The target is an Inovirus Gp2 family protein from Enterobacterales.

Target sequence: MNADDIIGSYGPLNPDYLNRMTKTIQAALKEHPRTFALRVDLRLPDDILARTDPALISRFMDSLKAKLKADLAKKESEGKRVHPSTLRYVWVREFNEQEDKKHYHVLLLLNKDAYAFLGDYRQQTGNLAALITQAWLSALGINDERYQSLTYFPKNPCYYLNIKMLDTDGVYAKLMTRVSYLAKERSKISADGERNFGCSHR

Starting minibinder sequence: MTQDEKDAAELARLSPRSKAILGDHARRVRSAGLNPDKLPNSVKIILTGLYGSEKKAEVVERLLRVFMRQQDAQQQRQQ

Structure prediction before any mutation:
Amino acid sequence: MNADDIIGSYGPLNPDYLNRMTKTIQAALKEHPRTFALRVDLRLPDDILARTDPALISRFMDSLKAKLKADLAKKESEGKRVHPSTLRYVWVREFNEQEDKKHYHVLLLLNKDAYAFLGDYRQQTGNLAALITQAWLSALGINDERYQSLTYFPKNPCYYLNIKMLDTDGVYAKLMTRVSYLAKERSKISADGERNFGCSHR
Amino acid sequence: MTQDEKDAAELARLSPRSKAILGDHARRVRSAGLNPDKLPNSVKIILTGLYGSEKKAEVVERLLRVFMRQQDAQQQRQQ
């Protein structure tokens, strides 16, 4: 197999999505040289067939941003040292085989100096996992904390990036391997006409 | 013949389509703030994602490095 055949064989990943992911991660590292990257999956409840609300993921991000801002303000009022954290993100939307239910795969990017731990998943307050869950339930319009499982943290969801060690500690390589999967080429037109991929603009 | 000289000869024989694809990869890598000479493992991981194979990614990364060095040399001559 010659070099022309190899070079031309790339795919099925969408190169534009992969480029946008890389730019978003790079922007996070430029602002926050120690970046906490976090994988989370966002699910809809079983009794809600395929929500077609195109603003759902945007409401989640806006709610999470507001909750993080409030959390840091509370910590500062309690005398704790706080560091600003700009929320950055990449998300991809997938549908089940029947195309009536959607899920979001999300990468969140935060200042590691402000947030370095998810916390105990079983606690309903006082940790990052709870803030993320509360933001998702708020976006869904759900007031029942029994729906906590609609946020799912996959195995090994946390990556701790340091701009000074990107090619030496292996963490960036592991993260890029993990998140490149989110850049899969999608051939189906979504039922609601919305994007299957999105990311922070800054 | 050194490996760099072999790689340069291989690059020169590539089809125009392959050179255009390497150009796209070069733009991607540069826009991410990456450089195969400084961060070779990170570039390989991106390419492994695109190609689905470490073996293919290694071939592409090797040629991409030579391609980008040639682009940089051309830019310097135009100054």

All structures and effects on binding described here are computed predictions, not measurements.

The first candidate is R17L/R28Q/Y51L. Binder R17 grazes target G8, R28 lies against target P15 and N19, and Y51 contacts target I7, S9 and Y10, hydrogen-bonding to the I7 backbone. These swaps are predicted to make the binder bind worse. The model cannot place the variant reliably. Losing the tyrosine's ring and hydroxyl may matter, but no swap is isolated.

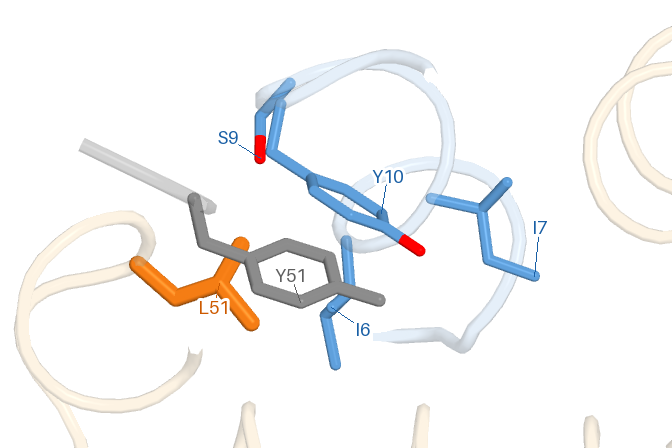
Y51L beside target I6, I7, S9 and Y10, with the old side chain gray, the new one orange and target residues blue. Here and below, any dashes link polar atoms that lie close in one sampled model; the discussion ignores those that don't recur across predictions.

Next comes S31N/I45E. Binder S31 hydrogen-bonds to target N19, and I45 rests against target A173 and M176. For this mutant, predicted binding is diminished. No dependable binding mode emerges, perhaps because glutamate brings charge to a nonpolar patch, though S31N could contribute.

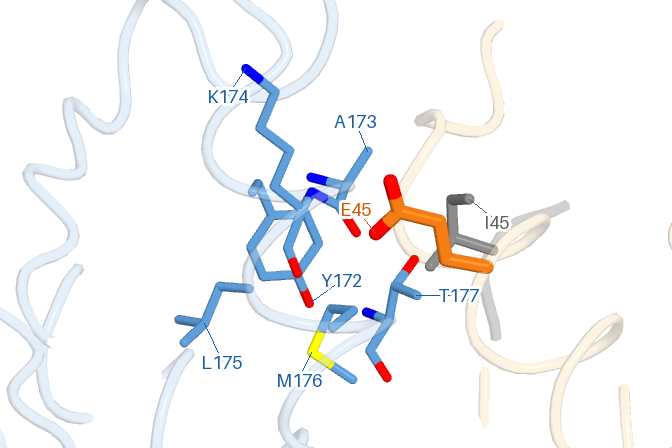
I45E laid onto the earlier pose, near target A173 and M176.

L63M changes a binder leucine in helix 4 that only brushes target A3 and I7. The prediction places it below the best design so far, still the starting sequence. Its placement is uncertain, and such marginal contacts do not explain the loss.

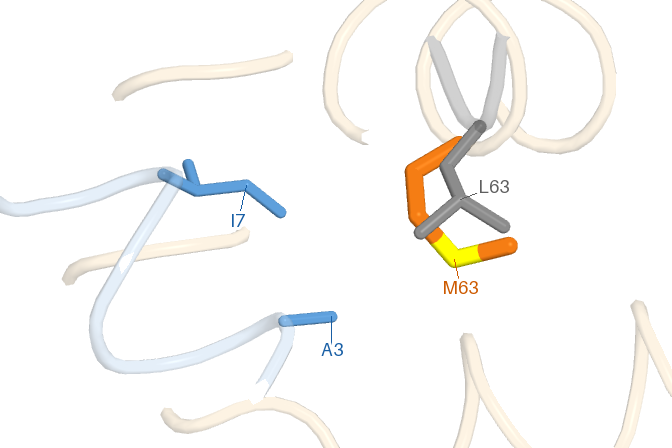
L63M beside target A3 and I7.

V59L enlarges a binder side chain that touches target I6. Introducing it decreases predicted affinity. The complex is poorly defined, and one possibility is that leucine is too long for this space.

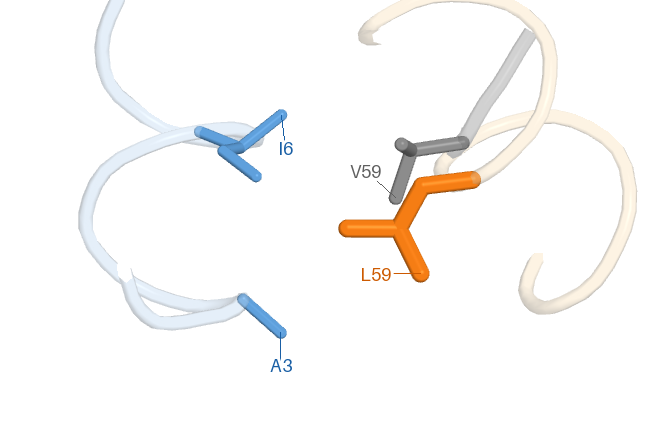
V59L beside target A3 and I6.

The neighboring binder residue, V60, contacts target I7. The swap modeled here is V60W, and it appears to impair binding. No reliable arrangement is found; the bulky indole may crowd the target or the binder's own helices.

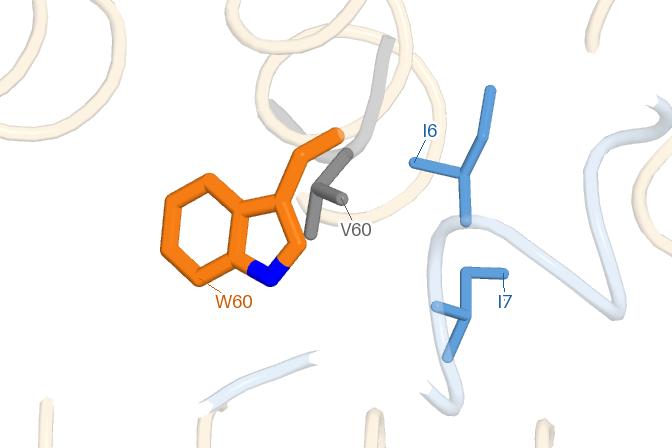
V60W laid onto the earlier pose, near target I6 and I7.

S18D replaces a binder serine in helix 2 that hydrogen-bonds to target D4 and touches I7. The swap makes predicted binding far worse. The model finds no convincing fit, probably because a hydrogen-bond donor becomes a negative charge facing another aspartate.

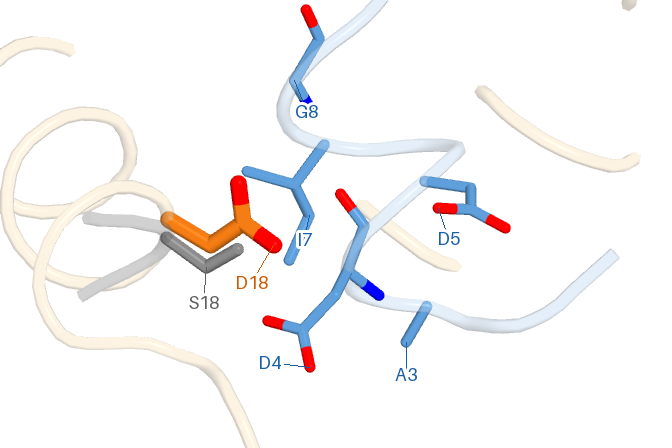
S18D laid onto the earlier pose, near target D4 and I7.

L22E changes another binder residue in helix 2 that leans on target I7. In this mutant, computed binding is greatly diminished. Its position on the target is unresolved. A carboxylate likely pays heavily for shedding water beside an isoleucine.

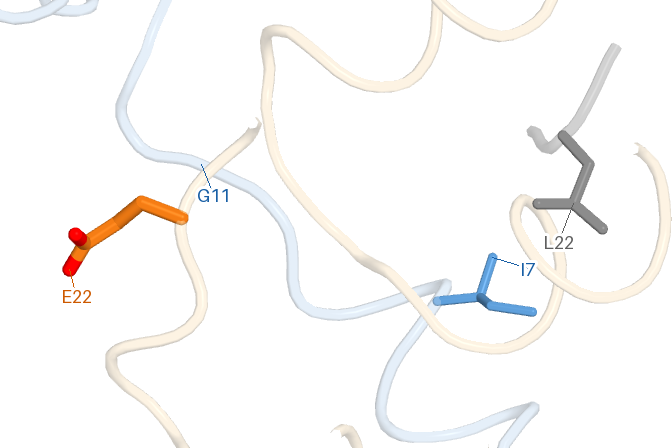
L22E laid onto the earlier pose, near target I7 and G11.

V60N returns to the binder valine beside target I7. The calculation puts it below the best design so far. Again there is no trustworthy pose. Since both tryptophan and asparagine lose ground, this position seems to prefer a small nonpolar side chain.

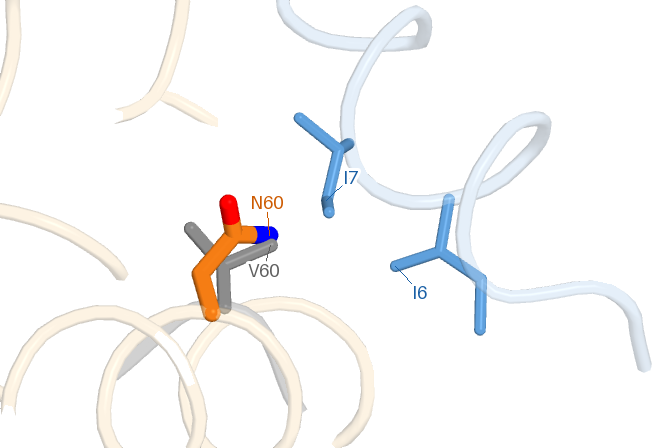
V60N beside target I6 and I7.

Now consider R28L/S31N/L39N. Binder R28 contacts target P15 and N19, S31 hydrogen-bonds to target N19, and loop residue L39 touches target L166 and D167. Introducing these swaps greatly increases predicted affinity, and all three are carried forward.

The binder shifts on the target. Its L28 meets target L18, its N31 touches target T22 and makes a backbone hydrogen bond with Q26, and its N39 hydrogen-bonds to target D167. Binder R17 and R27 gain contacts, while N41 and S42 lose backbone hydrogen bonds with target D167. Pairing leucine with leucine and an amide with aspartate plausibly helps, but no single swap can take the credit.

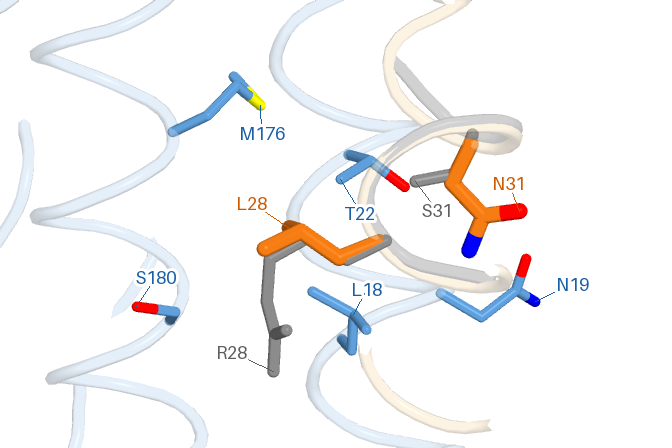
R28L and S31N near target L18, N19 and T22, with the old binder laid onto the new pose.

L22P/L50E alters two binder leucines: L22 against target I7, and L50, which now sits against target Y10 and T177. This pair appears in the model to impair binding severely. The variant cannot be positioned with confidence. Proline may disrupt helix 2, and glutamate may spoil a nonpolar contact; either or both could be responsible.

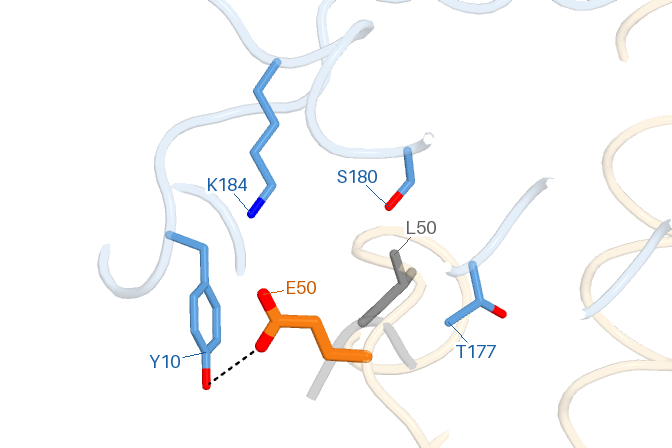
L50E beside target Y10, T177, S180 and K184.

L50F changes only the binder leucine facing target Y10 and T177. It is predicted to make the binder bind better, and is carried forward. The phenylalanine keeps both contacts and adds target S180, suggesting that the larger side chain fills this site more fully.

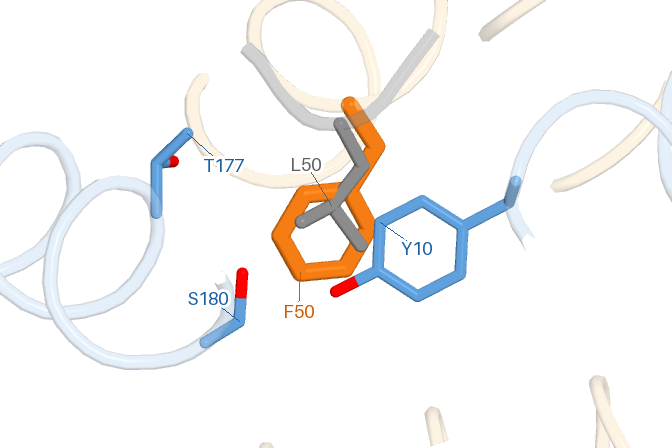
L50F beside target Y10, T177 and S180.

I45V trims a binder residue in helix 3 that touches target A173. Modeled binding of this mutant is diminished. Valine retains that contact, while binder L28 gains target M176 and binder Y51 hydrogen-bonds to the target I7 backbone. These contacts do not account for the decline.

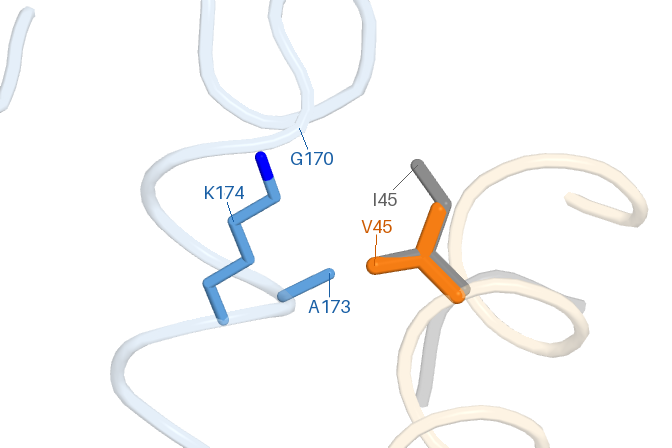
I45V beside target G170, A173 and K174.

In S15N/N31Y/S42I, three polar binder residues change. S15 hydrogen-bonds to target D4, N31 contacts target T22 and Q26, and S42 hydrogen-bonds to target D167. The prediction places this candidate far below the best design so far. Binder N15 keeps the bonds to target D4, but Y31 only skims target Q26 and Y172, and I42 touches target D167 without a hydrogen bond. The losses at binder positions 31 and 42 are plausible causes, though neither is tested alone.

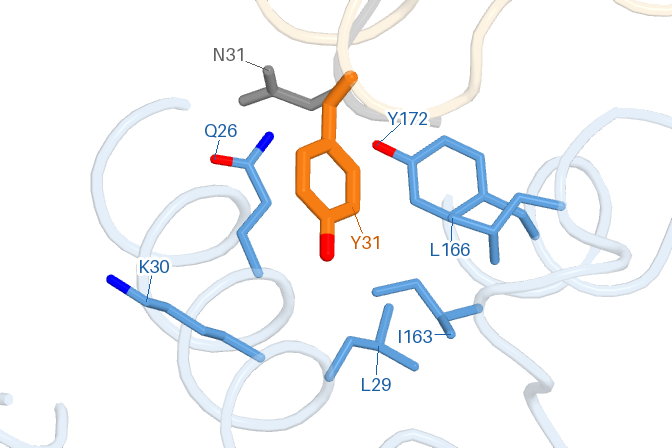
N31Y near target Q26 and Y172, with the old binder laid onto the new pose.

I45V/F50M changes binder I45, against target A173, and binder F50, against target Y10, T177 and S180. Introducing the pair increases predicted affinity, and both swaps are kept. V45 still touches target A173, and M50 retains target Y10 and S180. Binder I21, R27 and L28 gain contacts with target P12, N19 and M176, respectively, while binder R17 and H25 lose contacts. Because I45V alone is unfavorable, methionine makes the difference when valine is present, perhaps because its flexibility lets the helices settle more closely.

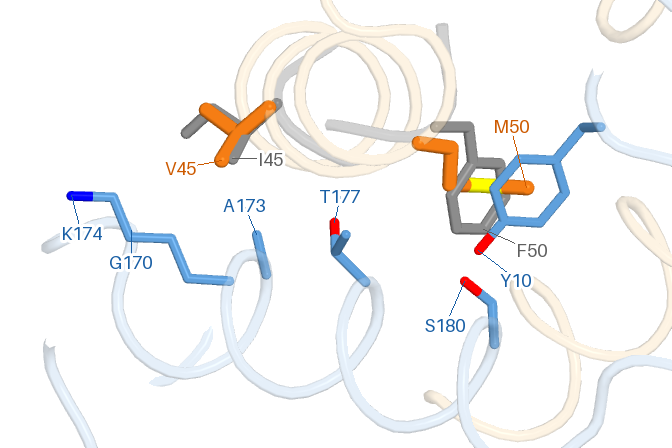
F50M and I45V near target Y10, A173, T177 and S180.

Binder L28 contacts target L18, M176 and V179, while binder A32 touches target Y172 and M176. The candidate modeled here is L28F/A32S, and it appears to impair binding. F28 trades target V179 for S180, and S32 keeps a backbone hydrogen bond with target Y172 but loses the packing against it. Binder R27 also loses target L18 and N19. Added bulk or polarity may unsettle this largely nonpolar patch.

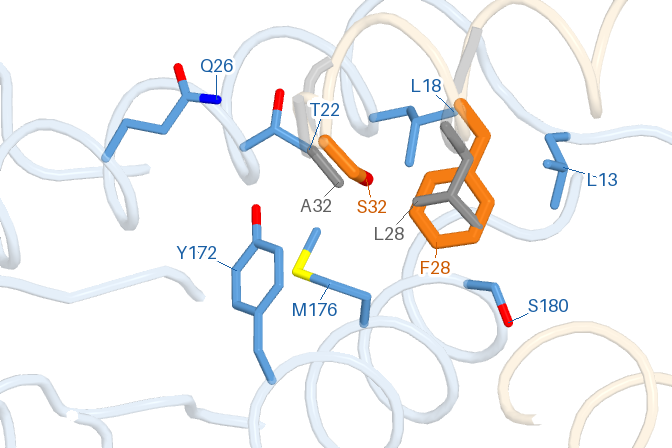
L28F and A32S near target L18, Y172, M176 and S180.

V45G removes the binder side chain resting on target A173. The swap is predicted to make binding far worse. The pose shifts: G45 makes a backbone hydrogen bond with target T177, and binder D24 loses its bond to the target L13 backbone. Glycine probably leaves a gap and loosens helix 3.

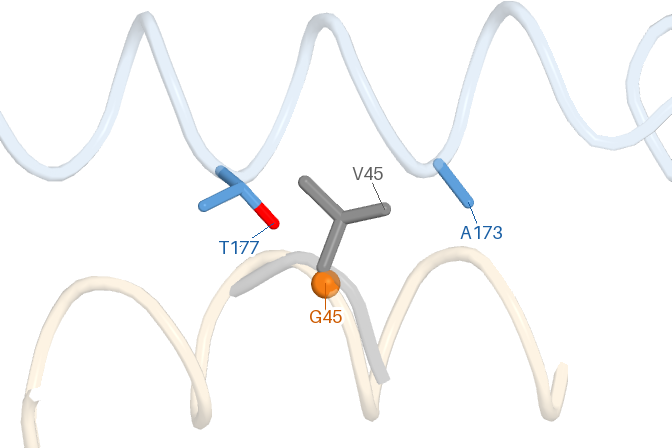
V45G near target A173 and T177, with the old binder laid onto the new pose.

The best design overall carries R28L/S31N/L39N/I45V/L50M. It is predicted to bind far better than the start, with a confidently modeled interface.

Final sequence: MTQDEKDAAELARLSPRSKAILGDHARLVRNAGLNPDKNPNSVKVILTGMYGSEKKAEVVERLLRVFMRQQDAQQQRQQ

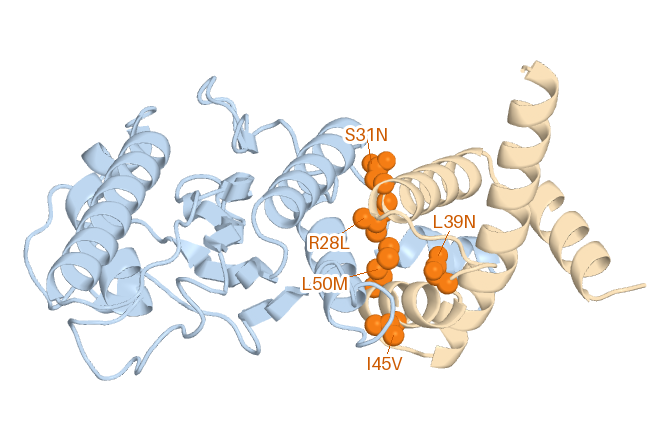
The final complex, with the target pale blue, the binder pale orange and side chains that differ from the start as orange spheres.

The predictions favor a binder that covers two largely nonpolar regions of this target. Around target A3, I6, I7 and Y10, binder L14, I21, L22, Y51 and V59 supply the packing, and valine is preferred over the alternatives tried at positions 59 and 60. Around target L18, Y172, A173 and M176, the favored binder presents leucine at 28, alanine at 32 and branched nonpolar residues at 45 and 46. Binder position 50 favors a hydrophobic side chain that reaches both target Y10 and S180, with methionine alongside V45 faring best.

Small neutral polar groups complete the favored interface: binder S15 and S18 for target D4, binder N39 and S42 for target D167, and binder N31 for target N19 and T22. The predictions argue most clearly against acidic residues facing target D4 or I7 and glycine at binder position 45, and also against extra bulk at binder positions 59 and 60.